# Shaping a nanobody against 2-phospho-L-lactate guanylyltransferase

The target is a protein from Opitutae annotated as 2-phospho-L-lactate guanylyltransferase; the sequence used may be just one domain of it. The binding site spans a set of β-strands and a neighbouring helical surface.

Target sequence: MELVFEVIKQVKGGYVAACRDERIYTQGQDLEELYSNINEALEEAFQGRPKPDPASVKLMVFQELVDAEAS

Starting nanobody (VHH): QVQLQESGGGLVAAGGSLRLSCAASGNVDDIQVTGWYRQAPGKERELVASIFIGDITDYADSVKGRFTISRDNAKNTVYLAMASLKPEDTAVYYCAAVTRERPIVIIAREESFQYWGQGTQVTVSS

Predicted complex (target, then binder):
Amino acid sequence: MELVFEVIKQVKGGYVAACRDERIYTQGQDLEELYSNINEALEEAFQGRPKPDPASVKLMVFQELVDAEAS
Amino acid sequence: QVQLQESGGGLVAAGGSLRLSCAASGNVDDIQVTGWYRQAPGKERELVASIFIGDITDYADSVKGRFTISRDNAKNTVYLAMASLKPEDTAVYYCAAVTRERPIVIIAREESFQYWGQGTQVTVSS
Repeated sequence: MELVFEVIKQVKGGYVAACRDERIYTQGQDLEELYSNINEALEEAFQGRPKPDPASVKLMVFQELVDAEAS
Repeated sequence: QVQLQESGGGLVAAGGSLRLSCAASGNVDDIQVTGWYRQAPGKERELVASIFIGDITDYADSVKGRFTISRDNAKNTVYLAMASLKPEDTAVYYCAAVTRERPIVIIAREESFQYWGQGTQVTVSS
């Protein structure tokens, strides 16, 4: 099973991520924290089931150009 | 603590349009996900659309292409724009929120939504 996380690198710093198919939302201050939180999310979401192969988990990273909260 | 108040429901003819509003108050900076649910008579409540921080959105298959969720951070309000309405869209529509509580990971199942509005009736006549 292939999972895709859509990740937005925010202008103010940090990352927000969503896997729409599993309705998982998480965040991290840097990629290392984000990846750790994604792994924790997969453990929780697939509790009692085989966890997806790490190679089947893909990140699509988008860079925010303008701070969405600056209005 | 977060309070949610829906508005904008009403009676509309099939094919018509309506825009629902969900005004949030209280600790609004704690909101991570806002969702719109609906419940038709005799049916289970179902997720219609959701919006996450960073404006990541998701929709139920039954409303894709017809409904649009959006956010106005200045007004702390989330909108559900509904177009091409059908009689089967008739339901009470609820706004709900997931806040920044532990854990930092959010799995947005219905039971994860801790704050709910009172609901607004949408009726689509044939």

Residues are numbered sequentially along each chain, not by an antibody scheme. All structures and binding effects described here are computed rather than measured.

At the outset, the binder's CDR2 lies over target Ile8, Val16, Ala18 and Tyr25. Its CDR3 pairs backbone to backbone with target Arg23 and Tyr25 and leans on the helix running through Asn37 and Ala45. Each step alters the running best, initially the starting nanobody, and is compared with it.

## Step 1: p.Phe52Tyr + p.Ile53Leu

In CDR2, Phe52 rests on target Tyr25 and Ile53 on target Val16. The predicted effect is neutral, so neither substitution is kept. Tyr52 still meets Tyr25, but Leu53 only grazes the target. Binder Asp58 gains a salt bridge to target Arg23, while binder Ser50 and Ala108 lose their contacts with Tyr25, changes that may cancel.

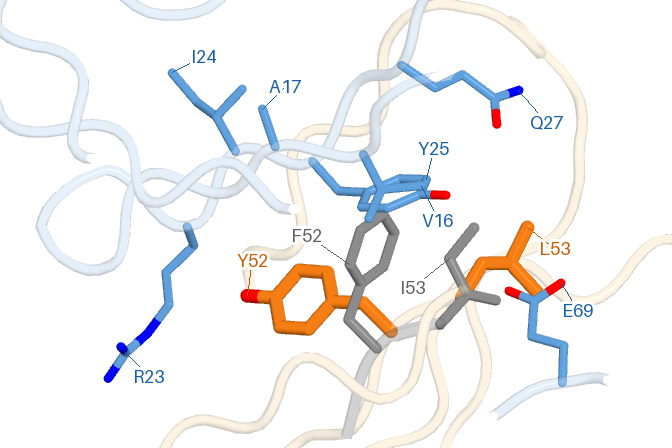
p.Phe52Tyr + p.Ile53Leu near target Val16 and Tyr25, with old side chains gray, new ones orange and target residues blue. Each close-up shows one of several predicted models, with close polar atoms joined by dashes; the text goes by what most predictions agree on, which may be fewer bonds.

## Step 2: p.Val105Arg + p.Ile106Val

In CDR3, Val105 touches target Asn37 and Ala41, while Ile106 lies against target Tyr25 and hydrogen-bonds to its backbone. The pair is predicted to make little difference and is dropped. Arg105 forms salt bridges with target Glu40 and Glu44; the shorter Val106 keeps the backbone bond but loses the packing. Exposed salt bridges often yield little, because water competes for the charges.

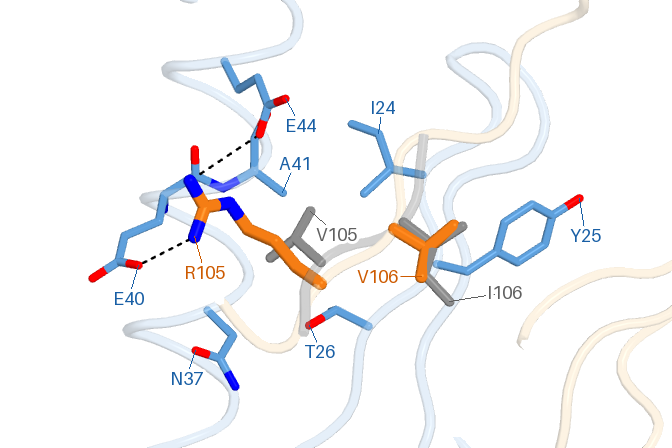
p.Val105Arg + p.Ile106Val beside target Tyr25, Glu40 and Glu44.

## Step 3: p.Ile53Leu + p.Gly54Asp

Binder Ile53 contacts target Val16, and Gly54, next along CDR2, skims target Ile8 and Val16. The predicted effect is again neutral, and the running best stands. Neither new side chain makes firm contact. The nanobody shifts, bringing its Asp55 onto target Ile8 but also near the like-charged Glu64. The movement may be how it accommodates the aspartate.

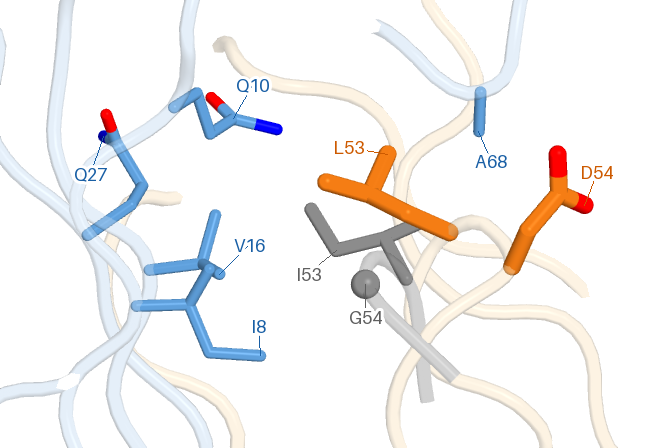
p.Ile53Leu + p.Gly54Asp with target Gln10, Val16 and Ala68.

## Step 4: p.Val105Thr

Binder Val105 sits against target Asn37 and Ala41. Replacing it with the similarly shaped, polar threonine leaves predicted binding about level, and valine stays. Thr105 hydrogen-bonds to target Thr26, but binder Ile106 slips off target Tyr25, perhaps offsetting the gain.

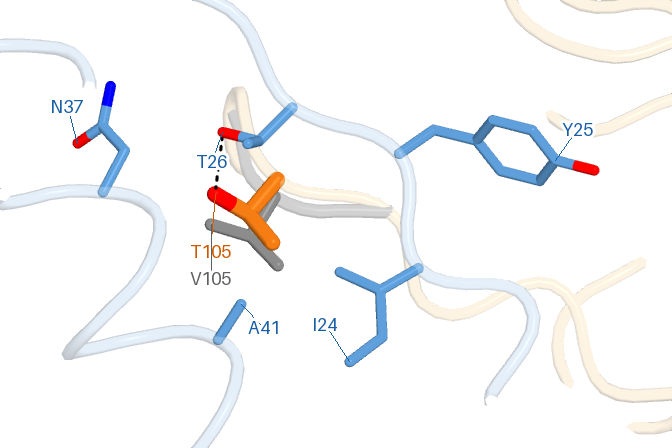
p.Val105Thr near target Thr26, Asn37 and Ala41.

## Step 5: p.Ala108Leu

Ala108 in CDR3 bonds to the backbone of target Arg23 and touches target Tyr25. The predicted effect is positive, and Leu108 enters the running best. It retains both contacts and adds packing on Arg23, probably covering nonpolar surface that a methyl group cannot reach. Elsewhere, binder Phe52 gains target Thr26, and binder Val33 leaves Tyr25.

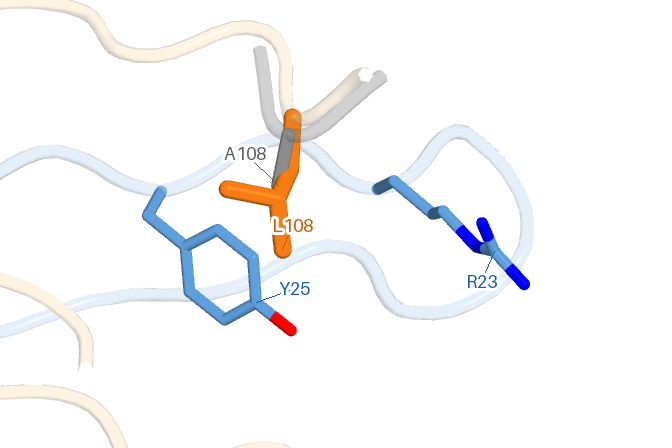
p.Ala108Leu beside target Arg23 and Tyr25.

## Step 6: p.Phe52Leu

Binder Phe52 now lies against target Tyr25 and Thr26. With leucine, the predicted effect is strongly negative, and phenylalanine is retained. No reliable binding arrangement emerges, so there are no new contacts to inspect. Since tyrosine is tolerated in step 1, the position probably needs a flat aromatic ring.

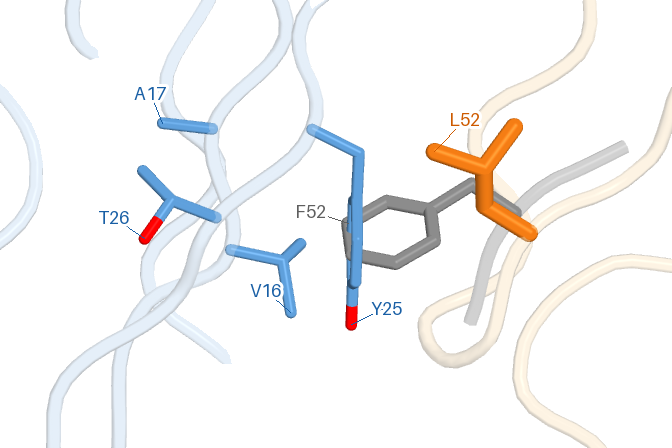
p.Phe52Leu with target Val16, Tyr25 and Thr26.

## Step 7: p.Ile104Leu

In the running best, CDR3 residue Ile104 touches target Asn37 and hydrogen-bonds through its backbone to target Thr26. The substitution has a positive predicted effect and is carried forward. Leu104 preserves the bond and trades Asn37 for target Gln27. Branching one carbon farther from the backbone may suit it better to the strand.

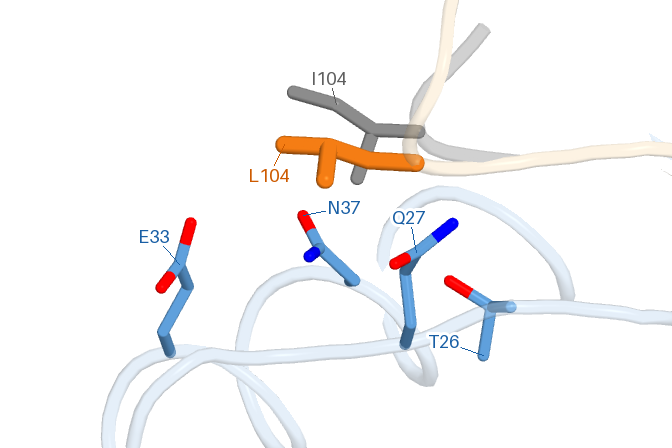
p.Ile104Leu among target Thr26, Gln27 and Asn37.

## Step 8: p.Phe52Leu

This substitution returns, now alongside Leu104, again removing the binder ring that contacts target Tyr25 and Thr26. Its predicted effect is strongly negative, and it is discarded. The complex once more cannot be modelled with confidence, suggesting that the altered CDR3 cannot compensate for the missing ring.

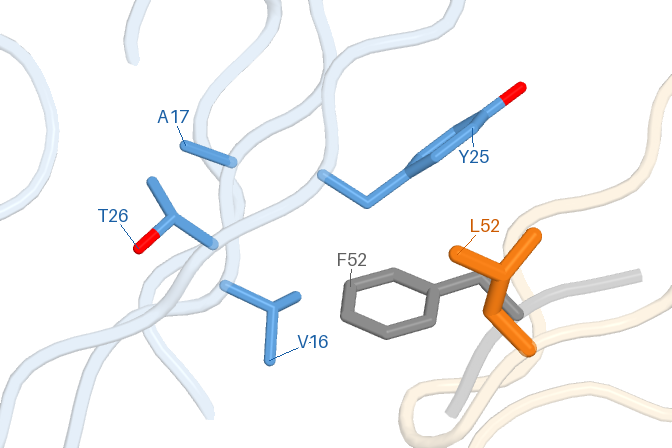
p.Phe52Leu near target Tyr25 and Thr26.

## Step 9: p.Gly54Asp

Binder Gly54 lightly brushes target Ile8, Gln10 and Val16. Aspartate alone has a large negative predicted effect, so glycine remains. The nanobody finds no dependable placement. A charge may be awkward beside this largely nonpolar patch, although step 3 tolerates it with different accompanying residues and a shifted pose.

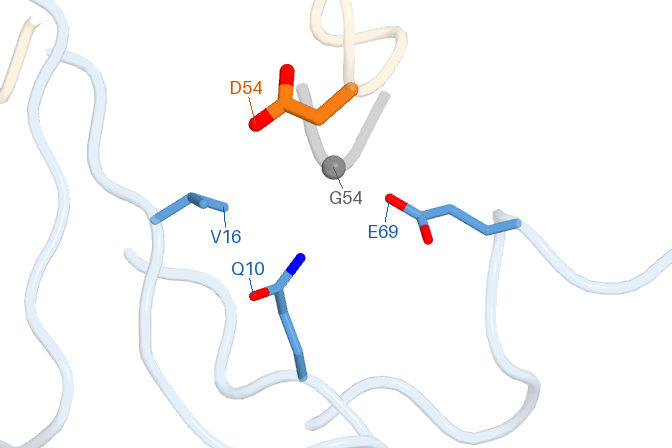
p.Gly54Asp near target Gln10, Val16 and Glu69.

## Step 10: p.Ile56Trp

Ile56 in CDR2 covers target Ile8, Val16, Ala17 and Ala18. The predicted effect is sharply negative, and tryptophan is rejected. No convincing complex is obtained; plausibly, the rigid double ring is too bulky for a patch that isoleucine already fills.

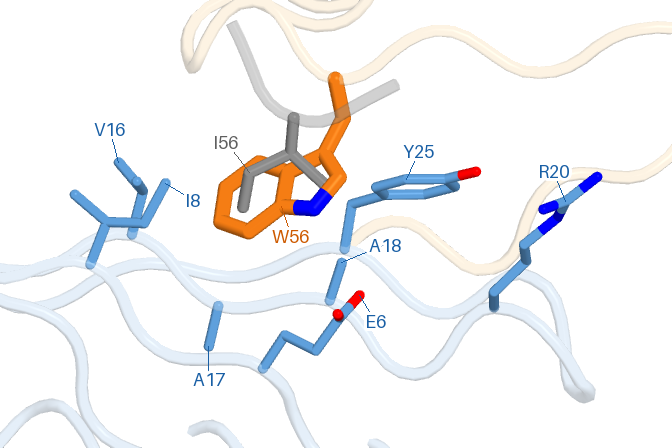
p.Ile56Trp with target Ile8, Val16, Ala17 and Ala18.

## Step 11: p.Gly54Ala + p.Val105Ile

Binder Gly54 has only glancing contact with target Ile8, Gln10 and Val16, while Val105 meets target Asn37, Glu40 and Ala41. Together the substitutions give a positive predicted effect, and both join the running best. Ala54 settles on Val16 and Ile105 keeps the same helix partners, though binder Ile56 loses target Ala17. Each added carbon could tighten the fit, but neither can be credited separately.

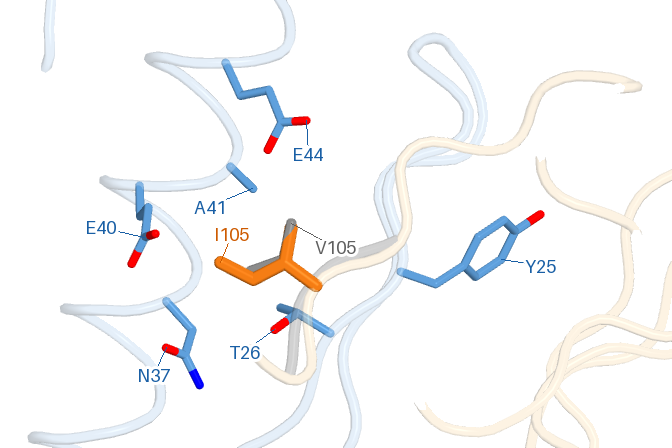
p.Val105Ile beside target Asn37, Glu40 and Ala41.

## Step 12: p.Val33Leu

Val33 in CDR1 by now has no consistent contact with the target. Here the predicted effect is positive, and leucine is adopted. Leu33 reaches target Tyr25, its extra length apparently closing a gap beside the ring. Binder Ile107 also gains packing on target Ile24 and Ala41.

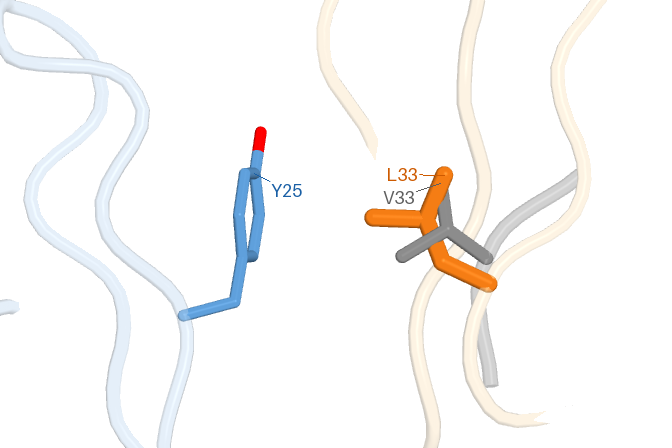
p.Val33Leu beside target Tyr25.

## Step 13: p.Ile56Leu

Binder Ile56 rests on target Ile8, Val16 and Ala18. Its isomer has no clear predicted effect and is not kept. Leu56 holds the first two contacts and exchanges Ala18 for target Glu6. Given the tryptophan result, size seems to matter more here than branching.

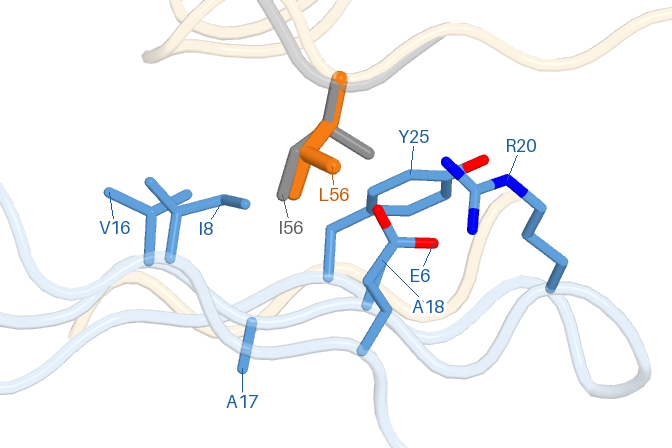
p.Ile56Leu with target Glu6, Ile8, Val16 and Ala18.

## Step 14: p.Thr57Ser

Thr57 in CDR2 hydrogen-bonds through its backbone to target Arg20. Predicted binding is essentially unchanged, and threonine stays. Ser57 makes the same bond, which presumably has no need of the lost methyl group.

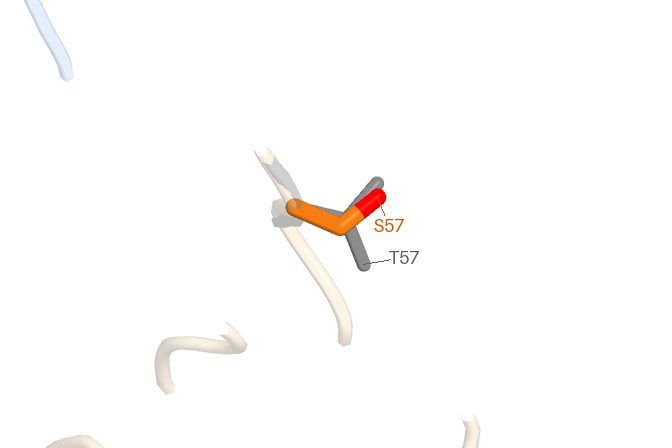
p.Thr57Ser, with no target residue close enough to be drawn.

## Step 15: p.Ile105Leu + p.Ile106Lys

Binder Ile105 faces target Asn37, Glu40 and Ala41; Ile106 packs against target Tyr25 and bonds to its backbone. The predicted effect is strongly negative, and both isoleucines remain. The side chains swap partners: Leu105 meets Tyr25, while Lys106 keeps the backbone bond but turns to Glu40 and Ala41. Binder Leu104 loses target Thr26 and Gln27, and Ile107 loses target Ile24. This rearrangement, for which either substitution could be responsible, likely outweighs a new salt bridge from binder Arg109 to target Glu44.

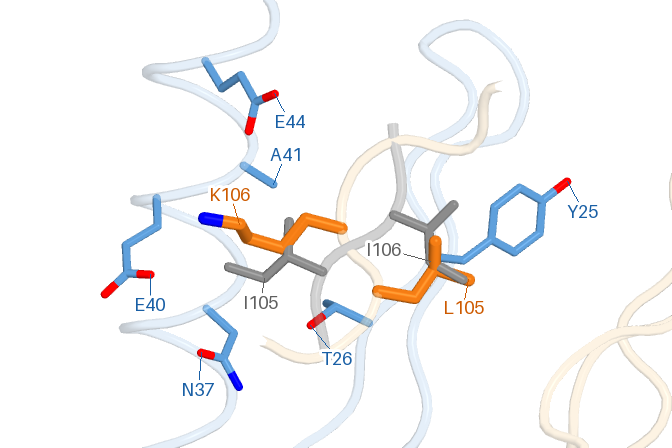
p.Ile105Leu + p.Ile106Lys with target Tyr25, Glu40 and Ala41.

## Step 16: p.Ile107Val

Ile107 in CDR3 touches target Ile24, Ala41, Glu44 and Ala45. The predicted effect is neutral, leaving the running best in place. Val107 retains only Glu44 and Ala45; the contacts do not explain why the loss costs so little.

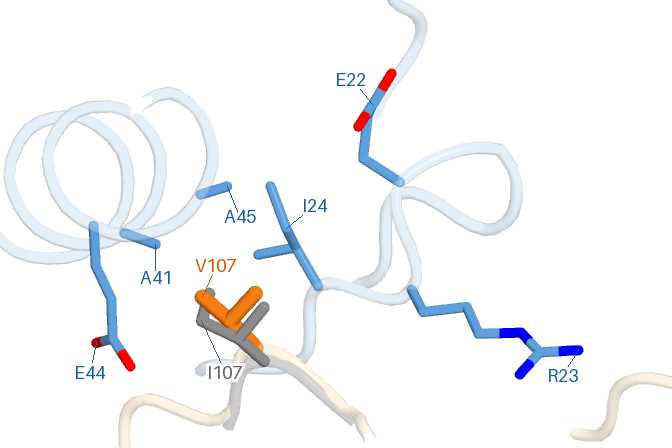
p.Ile107Val near target Ile24, Ala41, Glu44 and Ala45.

## Step 17: p.Phe52Tyr + p.Ile106Leu

Binder Phe52 contacts target Val16, Tyr25 and Thr26, and Ile106 meets Tyr25 through both backbone and side chain. The combination is neutral in its predicted effect and is not adopted. Tyr52 loses Thr26, and binder residues 104 and 107 shed some packing. Both new residues still lie on Tyr25, and Leu106 keeps the backbone bond, which may be sufficient.

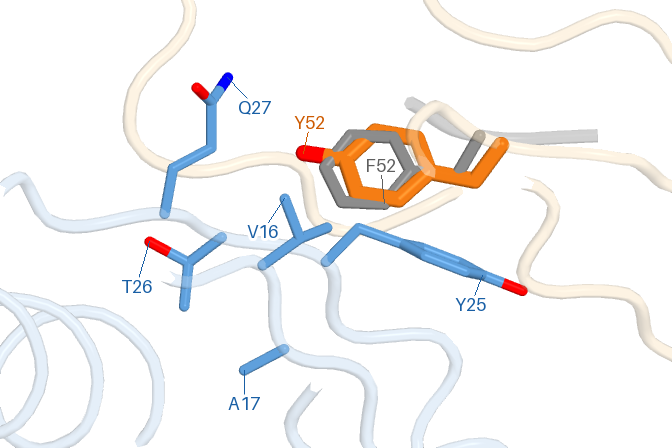
p.Phe52Tyr with target Val16, Tyr25 and Thr26.

## The resulting design

The overall best comes from step 12 and carries p.Val33Leu + p.Gly54Ala + p.Ile104Leu + p.Val105Ile + p.Ala108Leu. Its predicted effect relative to the start is strongly positive, and its interface is modelled with confidence. That model also shows a backbone hydrogen bond between framework Asn73 and target Ser71.

Final sequence: QVQLQESGGGLVAAGGSLRLSCAASGNVDDIQLTGWYRQAPGKERELVASIFIADITDYADSVKGRFTISRDNAKNTVYLAMASLKPEDTAVYYCAAVTRERPLIIILREESFQYWGQGTQVTVSS

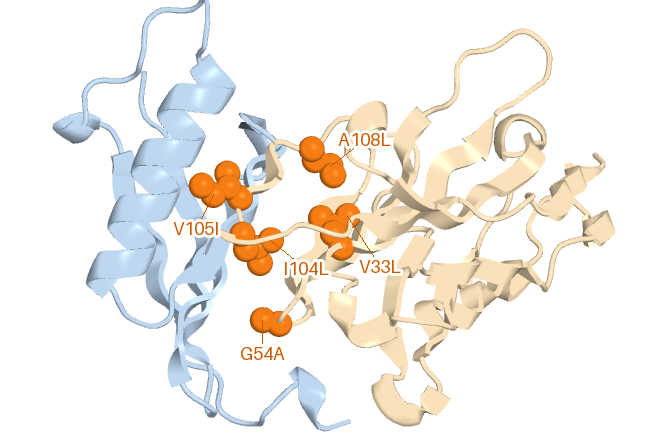
The whole final complex, with the target pale blue, the binder pale orange and side chains that differ from the start as orange spheres.

## What this target wants from a binder

The predictions favor a nonpolar enclosure around target Tyr25: an aromatic ring at binder position 52, leucines at 33 and 108, and an aliphatic residue at 106. They favor keeping the backbone hydrogen bonds from binder 104, 106 and 108 to target Thr26, Tyr25 and Arg23, with leucine at 104. Toward the helix, isoleucine serves at 105, and isoleucine or valine at 107. Over target Ile8 and Val16, the favored design uses Ile53, a small Ala54 and a medium aliphatic residue at 56.

The predictions argue against leucine at 52, tryptophan at 56, aspartate alone at 54 and the Leu105–Lys106 pair. No variant that adds a salt bridge improves predicted binding; every gain accompanies modest growth or reshaping of nonpolar side chains.